Residue substitutions in a minibinder against a ketosteroid isomerase-like protein

The target is a ketosteroid isomerase-like protein from Bacteroidota.

Target sequence: MRTKKSFIAITLTVISLFHLSHSHAQSKSNLEEAKKDIAASNAVFHQSFFKNDSSIFINCYTDDACLMAPNSPMACGREGIANFFRAGYNAGARSGKLVTTEIYGDGIEFVTEVGWGQVFDKNGTLIDEAKYLVLWKKTAKGWKMYRDSFSSNWRPK

Starting binder sequence: MIKIDTSPPGPTRVDVTTLEELKEEIEKSGYTVLKAVKIGDNEYAVALVDKDDLIVTGYFKLKEK

Backbone model:
């Protein structure tokens, strides 16, 4: 009887430690996959402007996302985000740089990204520099931007 | 060595013909490749880690074969 109680207690302790260790490994793996998806999305983002292909831009966002640009109302949904793309292209956006400095979350439903970026025209002239905080959402098609807030480092004219 | 520069419009042109060769050239230049996305014929958008452990982006066009 004493030996059976000791075996059960040891078994339960080992099972609990295994579940805790497995949960931590799964959470870290989820965040690393989110980081890769976010980084890949950021790598294609400004190529949408170079190619003048709004579908590349729009597909970086969820269908119900909102984009919060400086000096503008919120641009929401696929149409609002497409309108933002067109306005940016017409203003001369052709390429850019994105640098991710921080990523937060467990990689399950939402992840927060902090970073900065630059936008260039067709001649490689810098036309904007901004910092951003983006809420990413897990979808069936991977991680996509759900709430995109950025502000220019430049004063409005 | 490949210069990772997003300042000019358009891709950095690299004198290689395969994605595997592109990844090798990028890593020789001191970056880590996280993920590459094909976005056109011989064109890749690439997520990278730089020497300061920052996640950055590159756009490359390979030599046609």
């Amino acid at each position: 009887m004493r030996t059976k109680k000791s075996f059960i207690a040891i078994t339960l302790t080992v099972i609990s430690l295994f579940h805790l260790s497995h949960s931590h490994a799964q959470s870290k793996s989820n965040l690393e996959e989110a980081k890769k998806d976010i980084a890949a999305s950021n790598a294609v983002f400004h190529q949408s402007f170079f190619k003048n292909d709004s579908s590349i831009f729009i597909n970086c966002y969820t269908d119900d996302a909102c984009l919060m640009a400086p000096n503008s109302p919120m641009a929401c949904g696929r149409e609002g985000i497409a309108n933002f793309f067109r306005a940016g292209y017409n203003a001369g956006a052709r390429s850019g740089k994105l640098v991710t400095t921080e990523i937060y979350g467990d990689g399950i439903e939402f992840v927060t990204e902090v970073g900065w970026g630059q936008v260039f025209d067709k001649n490689g002239t810098l036309i904007d520099e901004a910092k951003y905080l983006v809420l990413w959402k897990k979808t069936a098609k991977g991680w996509k931007m759900y709430r995109d807030s950025f502000s220019s480092n430049w004063r409005p004219k | 060595m490949i210069k990772i520069d997003t300042s000019p419009p358009g891709p950095t042109r690299v004198d290689v013909t395969t994605l595997e060769e592109l990844k090798e050239e990028i890593e020789k230049s001191g970056y880590t490749v996280l993920k590459a996305v094909k976005i056109g014929d011989n064109e890749y958008a690439v997520a990278l880690v730089d020497k300061d452990d920052l996640i950055v982006t590159g756009y490359f066009k390979l030599k046609e074969k």

All structures and outcomes here are computed predictions, and none has been tested by experiment.

The first design applies V49E+T57Q to two strands of the starting binder. V49 has no steady contact with the target, while T57 rests against target N42 and A43. What the pair does, in the prediction, is strengthen binding, and this design becomes the template, the best so far on which further substitutions are made. E49 forms a salt bridge with target K35. Q57 packs against target A43 and L98 and hydrogen-bonds to the L98 backbone. Either new polar link could account for the gain.

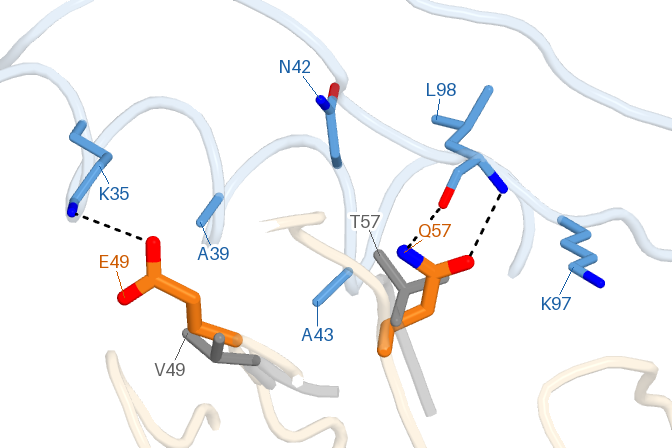
V49E+T57Q near target K35, A43 and L98, with old side chains gray, new ones orange and target residues blue. In every panel, a dashed line is a polar contact in that particular model; the description keeps to bonds found in a majority of the models.

S7A alters a binder loop serine that lies against target F120. Modelled with the target, the variant seems to bind about as well as the template, which stays. Alanine keeps that contact and adds target K97, suggesting that the hydroxyl contributes little in this arrangement.

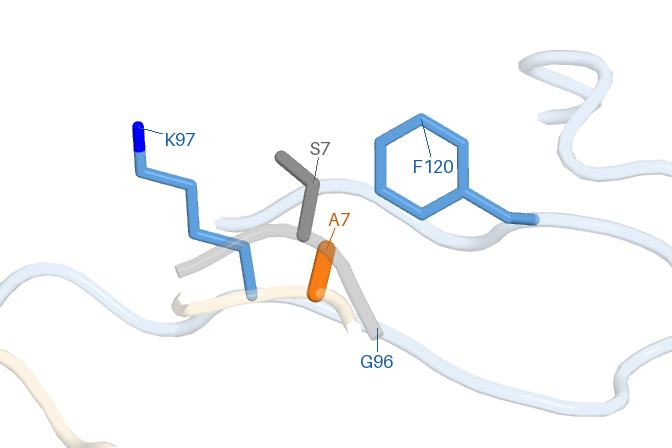
S7A beside target G96, K97 and F120.

T12S+V16P changes a strand residue and a loop residue of the binder, neither in steady contact with the target. The prediction is essentially unchanged binding, and the pair is set aside. The new residues also stay clear of the interface, which probably explains the tolerance.

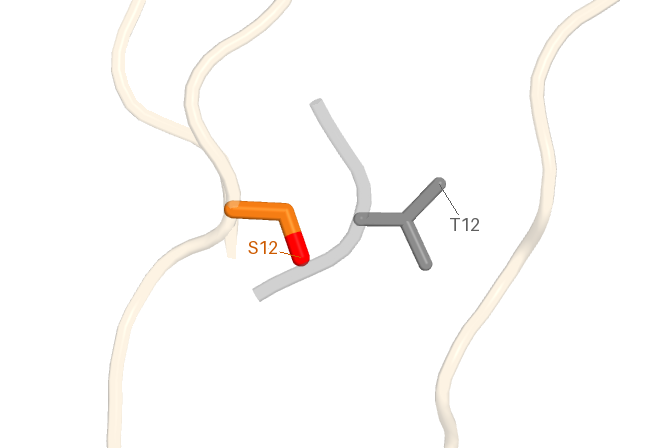
T12S, with no target residue close enough to show.

A47E+D53E involves two binder strands, where A47 packs against target A39 and D53 only grazes target T100. Should the binder carry both, its affinity is expected to fall sharply, so neither is kept. The model finds no reliable placement for the binder. A large, charged glutamate may not fit where alanine meets the target helix, although D53E could share the blame.

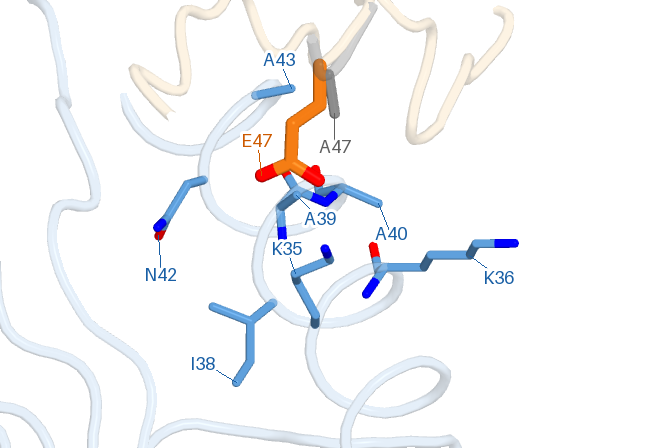
A47E laid onto the template's pose, near target K36, A39 and A40.

Q57L replaces the binder glutamine that touches target A43 and hydrogen-bonds to the backbone of target L98. Its predicted effect is to reduce binding, and glutamine stays. Leucine packs against target N42, A43, H46 and L98 but cannot form the hydrogen bond. Broader packing apparently does not make up for that loss.

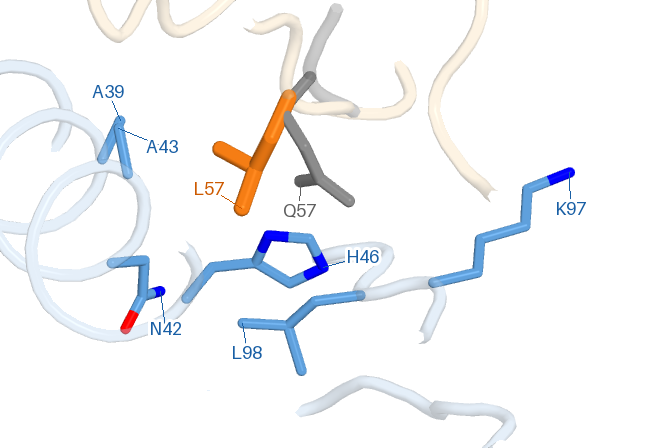
Q57L among target N42, A43, H46 and L98.

P9L changes a binder loop proline that brushes target F50 and S95. In the modelled complex the variant appears neither stronger nor weaker, and it is not adopted. Leucine settles against target G124, perhaps trading one marginal contact for another.

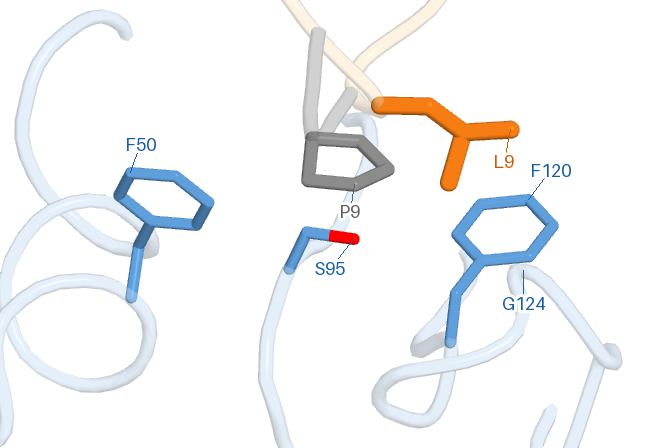
P9L near target F50, S95, F120 and G124.

I55L falls in a binder strand, where isoleucine packs against target K35, A39 and T100 and shares a backbone hydrogen bond with T100. The computed verdict is little change in binding, so the template stands. Leucine loses A39 but keeps the rest. The backbone bond needs no particular side chain, which probably helps a similar hydrophobic residue to serve.

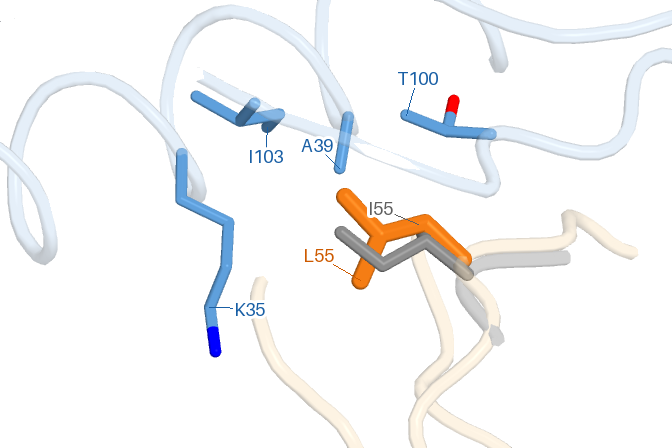
I55L beside target K35, A39 and T100.

K35Y replaces the binder's own K35, a strand residue that forms a salt bridge with target D37 and lies against target A40. With this substitution, affinity is predicted to drop steeply, and lysine is retained. Tyrosine still touches A40, but the salt bridge is gone, and binder V37 and Y59 lose contacts with the same helix. The positive charge seems to anchor this strand.

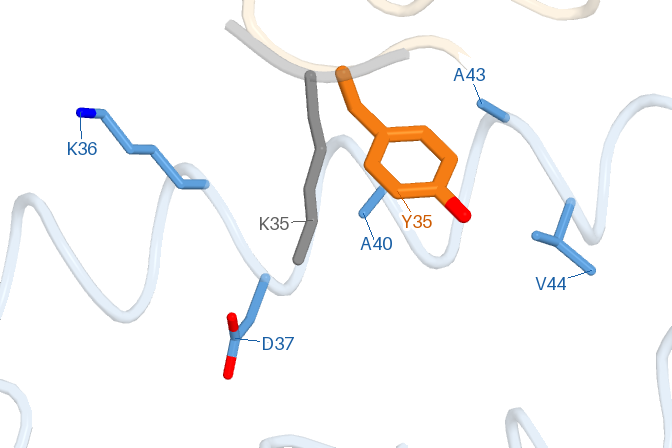
Binder K35Y near target K36, D37 and A40.

L34K changes the neighbouring binder residue, a leucine that only skims target K35, K36 and A39. What it does in the model is weaken binding greatly, and it is dropped. Lysine finds no steady partner, and the salt bridge from binder E49 to target K35 disappears. A positive charge may be unwelcome near two target lysines, or the leucine may support the binder's fold.

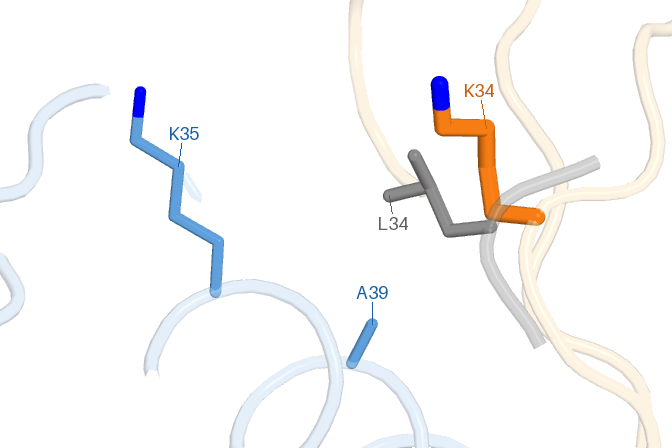
L34K near target K35 and A39.

G10N+R13K alters a loop glycine and a strand arginine of the binder, neither steadily touching the target. The modelled variant seems comparable to the template as a binder and is not carried forward. Neither new side chain finds a lasting partner, consistent with the lack of effect.

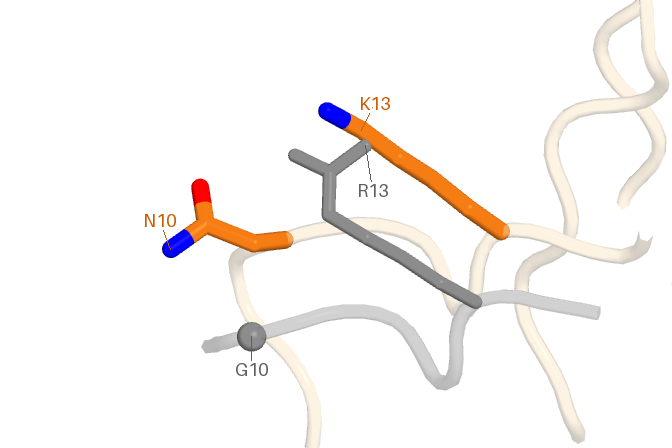
G10N+R13K, with no target residue close enough to show.

S7A+K65Q combines changes at binder S7, which touches target F120, and the terminal K65, which has no steady contact. Binding is predicted to stay about level, and the template is unchanged. Alanine keeps the F120 contact while glutamine remains off the interface, so there is little reason for a difference.

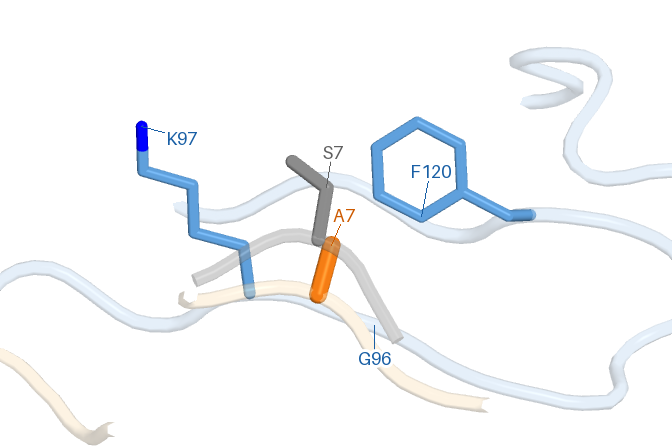
S7A next to target G96, K97 and F120.

P8S replaces a binder loop proline that packs against target S95 and G96. Should the binder carry it, affinity is expected to rise, and this design becomes the template. Serine itself hardly touches S95, but the backbone of binder T6 now hydrogen-bonds to that residue. Binder P9 also reaches target K122, and binder E43 pairs with target K51, while two hydrogen bonds elsewhere are lost. Removing the rigid proline ring may let the loop settle more favorably.

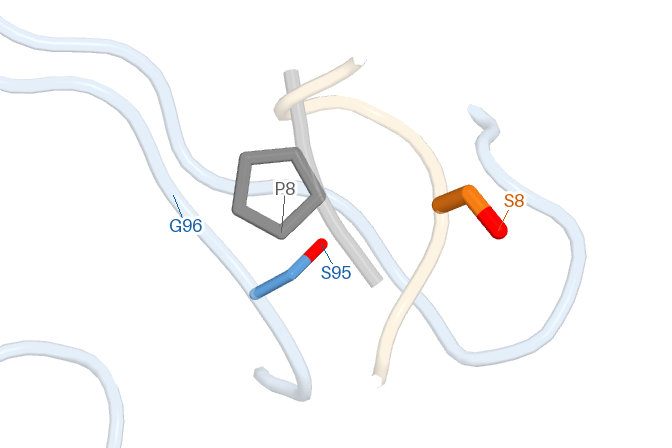
P8S beside target S95 and G96.

L34F+L54F enlarges two strand leucines of the binder. L34 grazes target K36 and A39, and L54 packs against target V99 and T101. The pair's predicted effect is to weaken binding, so both leucines stay. F34 packs against target K35, K36 and A39, and F54 keeps the leucine's partners, but binder I55 loses its packing on target T100. The added bulk may disturb the fit between the strands, though neither ring can be singled out.

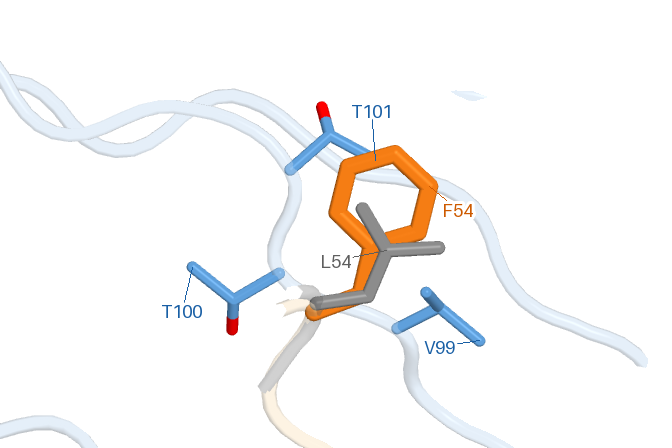
L54F against target V99, T100 and T101.

G10N alone changes the binder loop glycine, which now lightly touches target F50. Modelled with the target, the variant appears to bind more strongly and becomes the template. Asparagine only brushes target K51, but the loop rearranges. Binder T6 and S7 give up their contacts with target S95 and F120 and hydrogen-bond to target K97, and S7 pairs backbone to backbone with target G96. The benefit therefore looks indirect. The earlier G10N+R13K design still had P8, so the effect may depend on S8, unless R13K masked it.

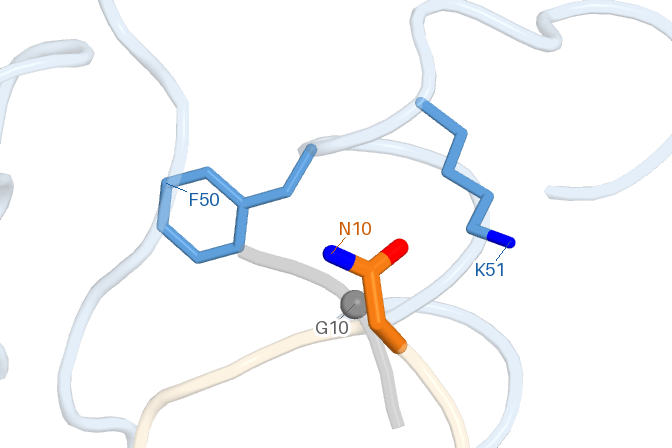
G10N near target F50 and K51.

Q57Y replaces the binder glutamine that now packs against target A43 and H46 while bonding to the backbone of target L98. The prediction is reduced binding, and the template holds. Tyrosine packs more widely and hydrogen-bonds to target N42 and T100, but the L98 bond is lost, along with the loop's bonds to target K97. As with leucine, extra contact seems a poor exchange for glutamine's backbone link.

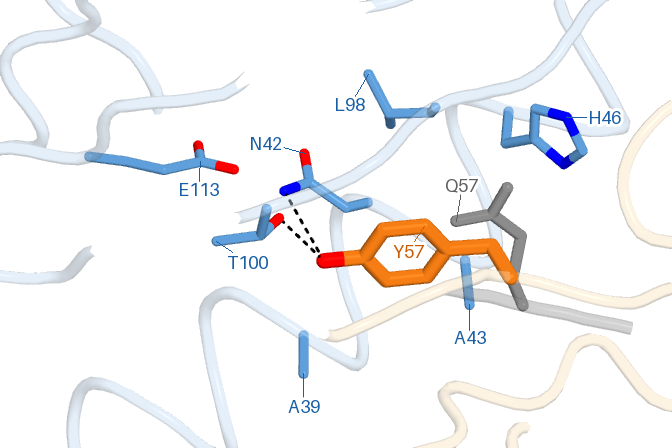
Q57Y among target N42, A43, H46, L98 and T100.

E49Q removes the charge from the binder glutamate that pairs with target K35. With glutamine there, affinity is expected to hold roughly steady, and the substitution is not adopted. Q49 makes only faint contact with the lysine. The salt bridge thus seems dispensable in this template, hinting that T57Q supplied more of the first design's gain.

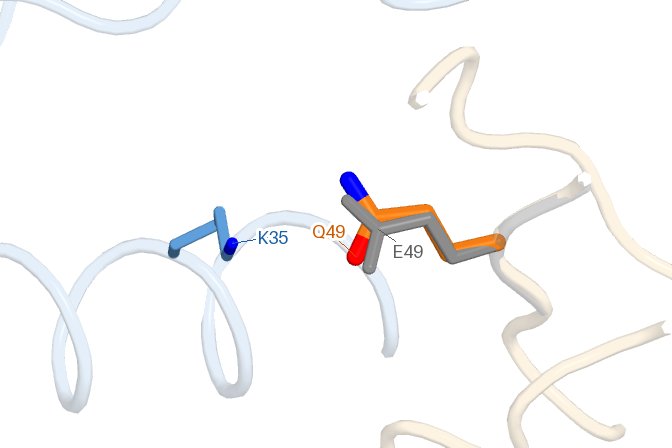
E49Q beside target K35.

K35R changes the binder lysine that pairs with target D37 and rests on target A40. What it does, by prediction, is leave binding much as it was, so lysine stays. Arginine keeps both contacts and adds a salt bridge to target E33, but also approaches the positive target K36, which may cancel the advantage. Taken with K35Y, this points to charge as the requirement.

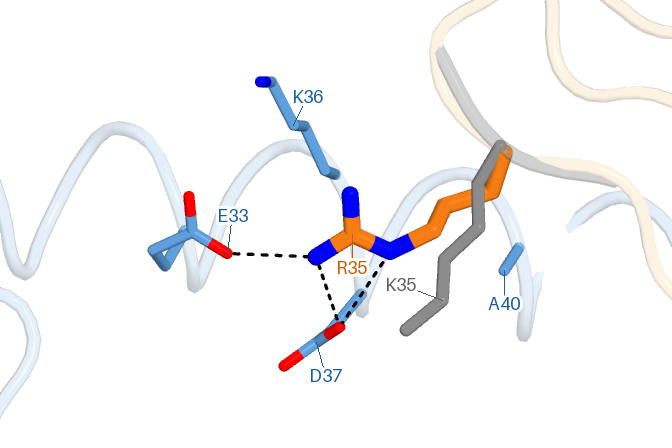
Binder K35R among target E33, K36, D37 and A40.

The best design overall carries P8S+G10N+V49E+T57Q. It is predicted to bind far better than the starting binder, and its interface is modelled with confidence.

Final binder sequence: MIKIDTSSPNPTRVDVTTLEELKEEIEKSGYTVLKAVKIGDNEYAVALEDKDDLIVQGYFKLKEK

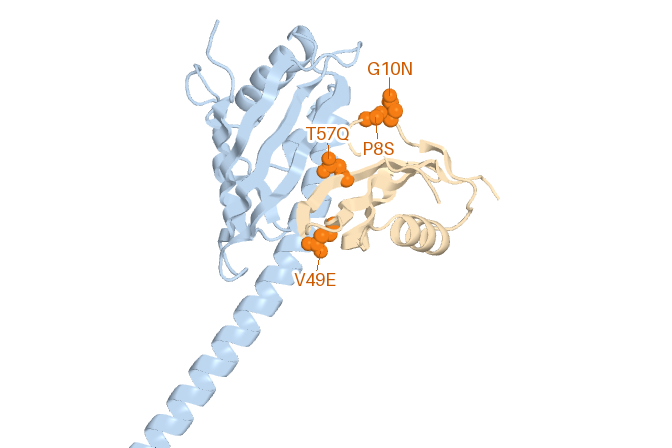
The final complex, with the target pale blue, the binder pale orange and the substituted side chains as orange spheres.

The predictions favor a binder that lays its sheet against the target helix from K35 to K51 and pairs with the adjacent target strand. On the helix, they favor lysine or arginine at binder position 35, facing target D37. Binder V37 and A47 supply compact nonpolar contacts with target V44 and A39, and binder Y59 packs and hydrogen-bonds around target A43, H46 and Q47. Along the strand, binder L54 and V56 cover target V99, and isoleucine or leucine at 55 keeps the backbone bond to target T100. Position 57 does best, among the residues tried, with glutamine reaching the backbone of target L98. Position 49 accepts glutamate or glutamine. In the loop, S8 with N10 is favored, apparently because it lets binder T6 and S7 engage target G96 and K97.

The predictions argue against losing the positive charge at binder position 35, adding one at 34, or replacing Q57 with leucine or tyrosine. They also disfavor A47E+D53E and L34F+L54F, each tested only as a pair. Here, well-placed polar links and a suitably shaped loop appear to count for more than larger side chains.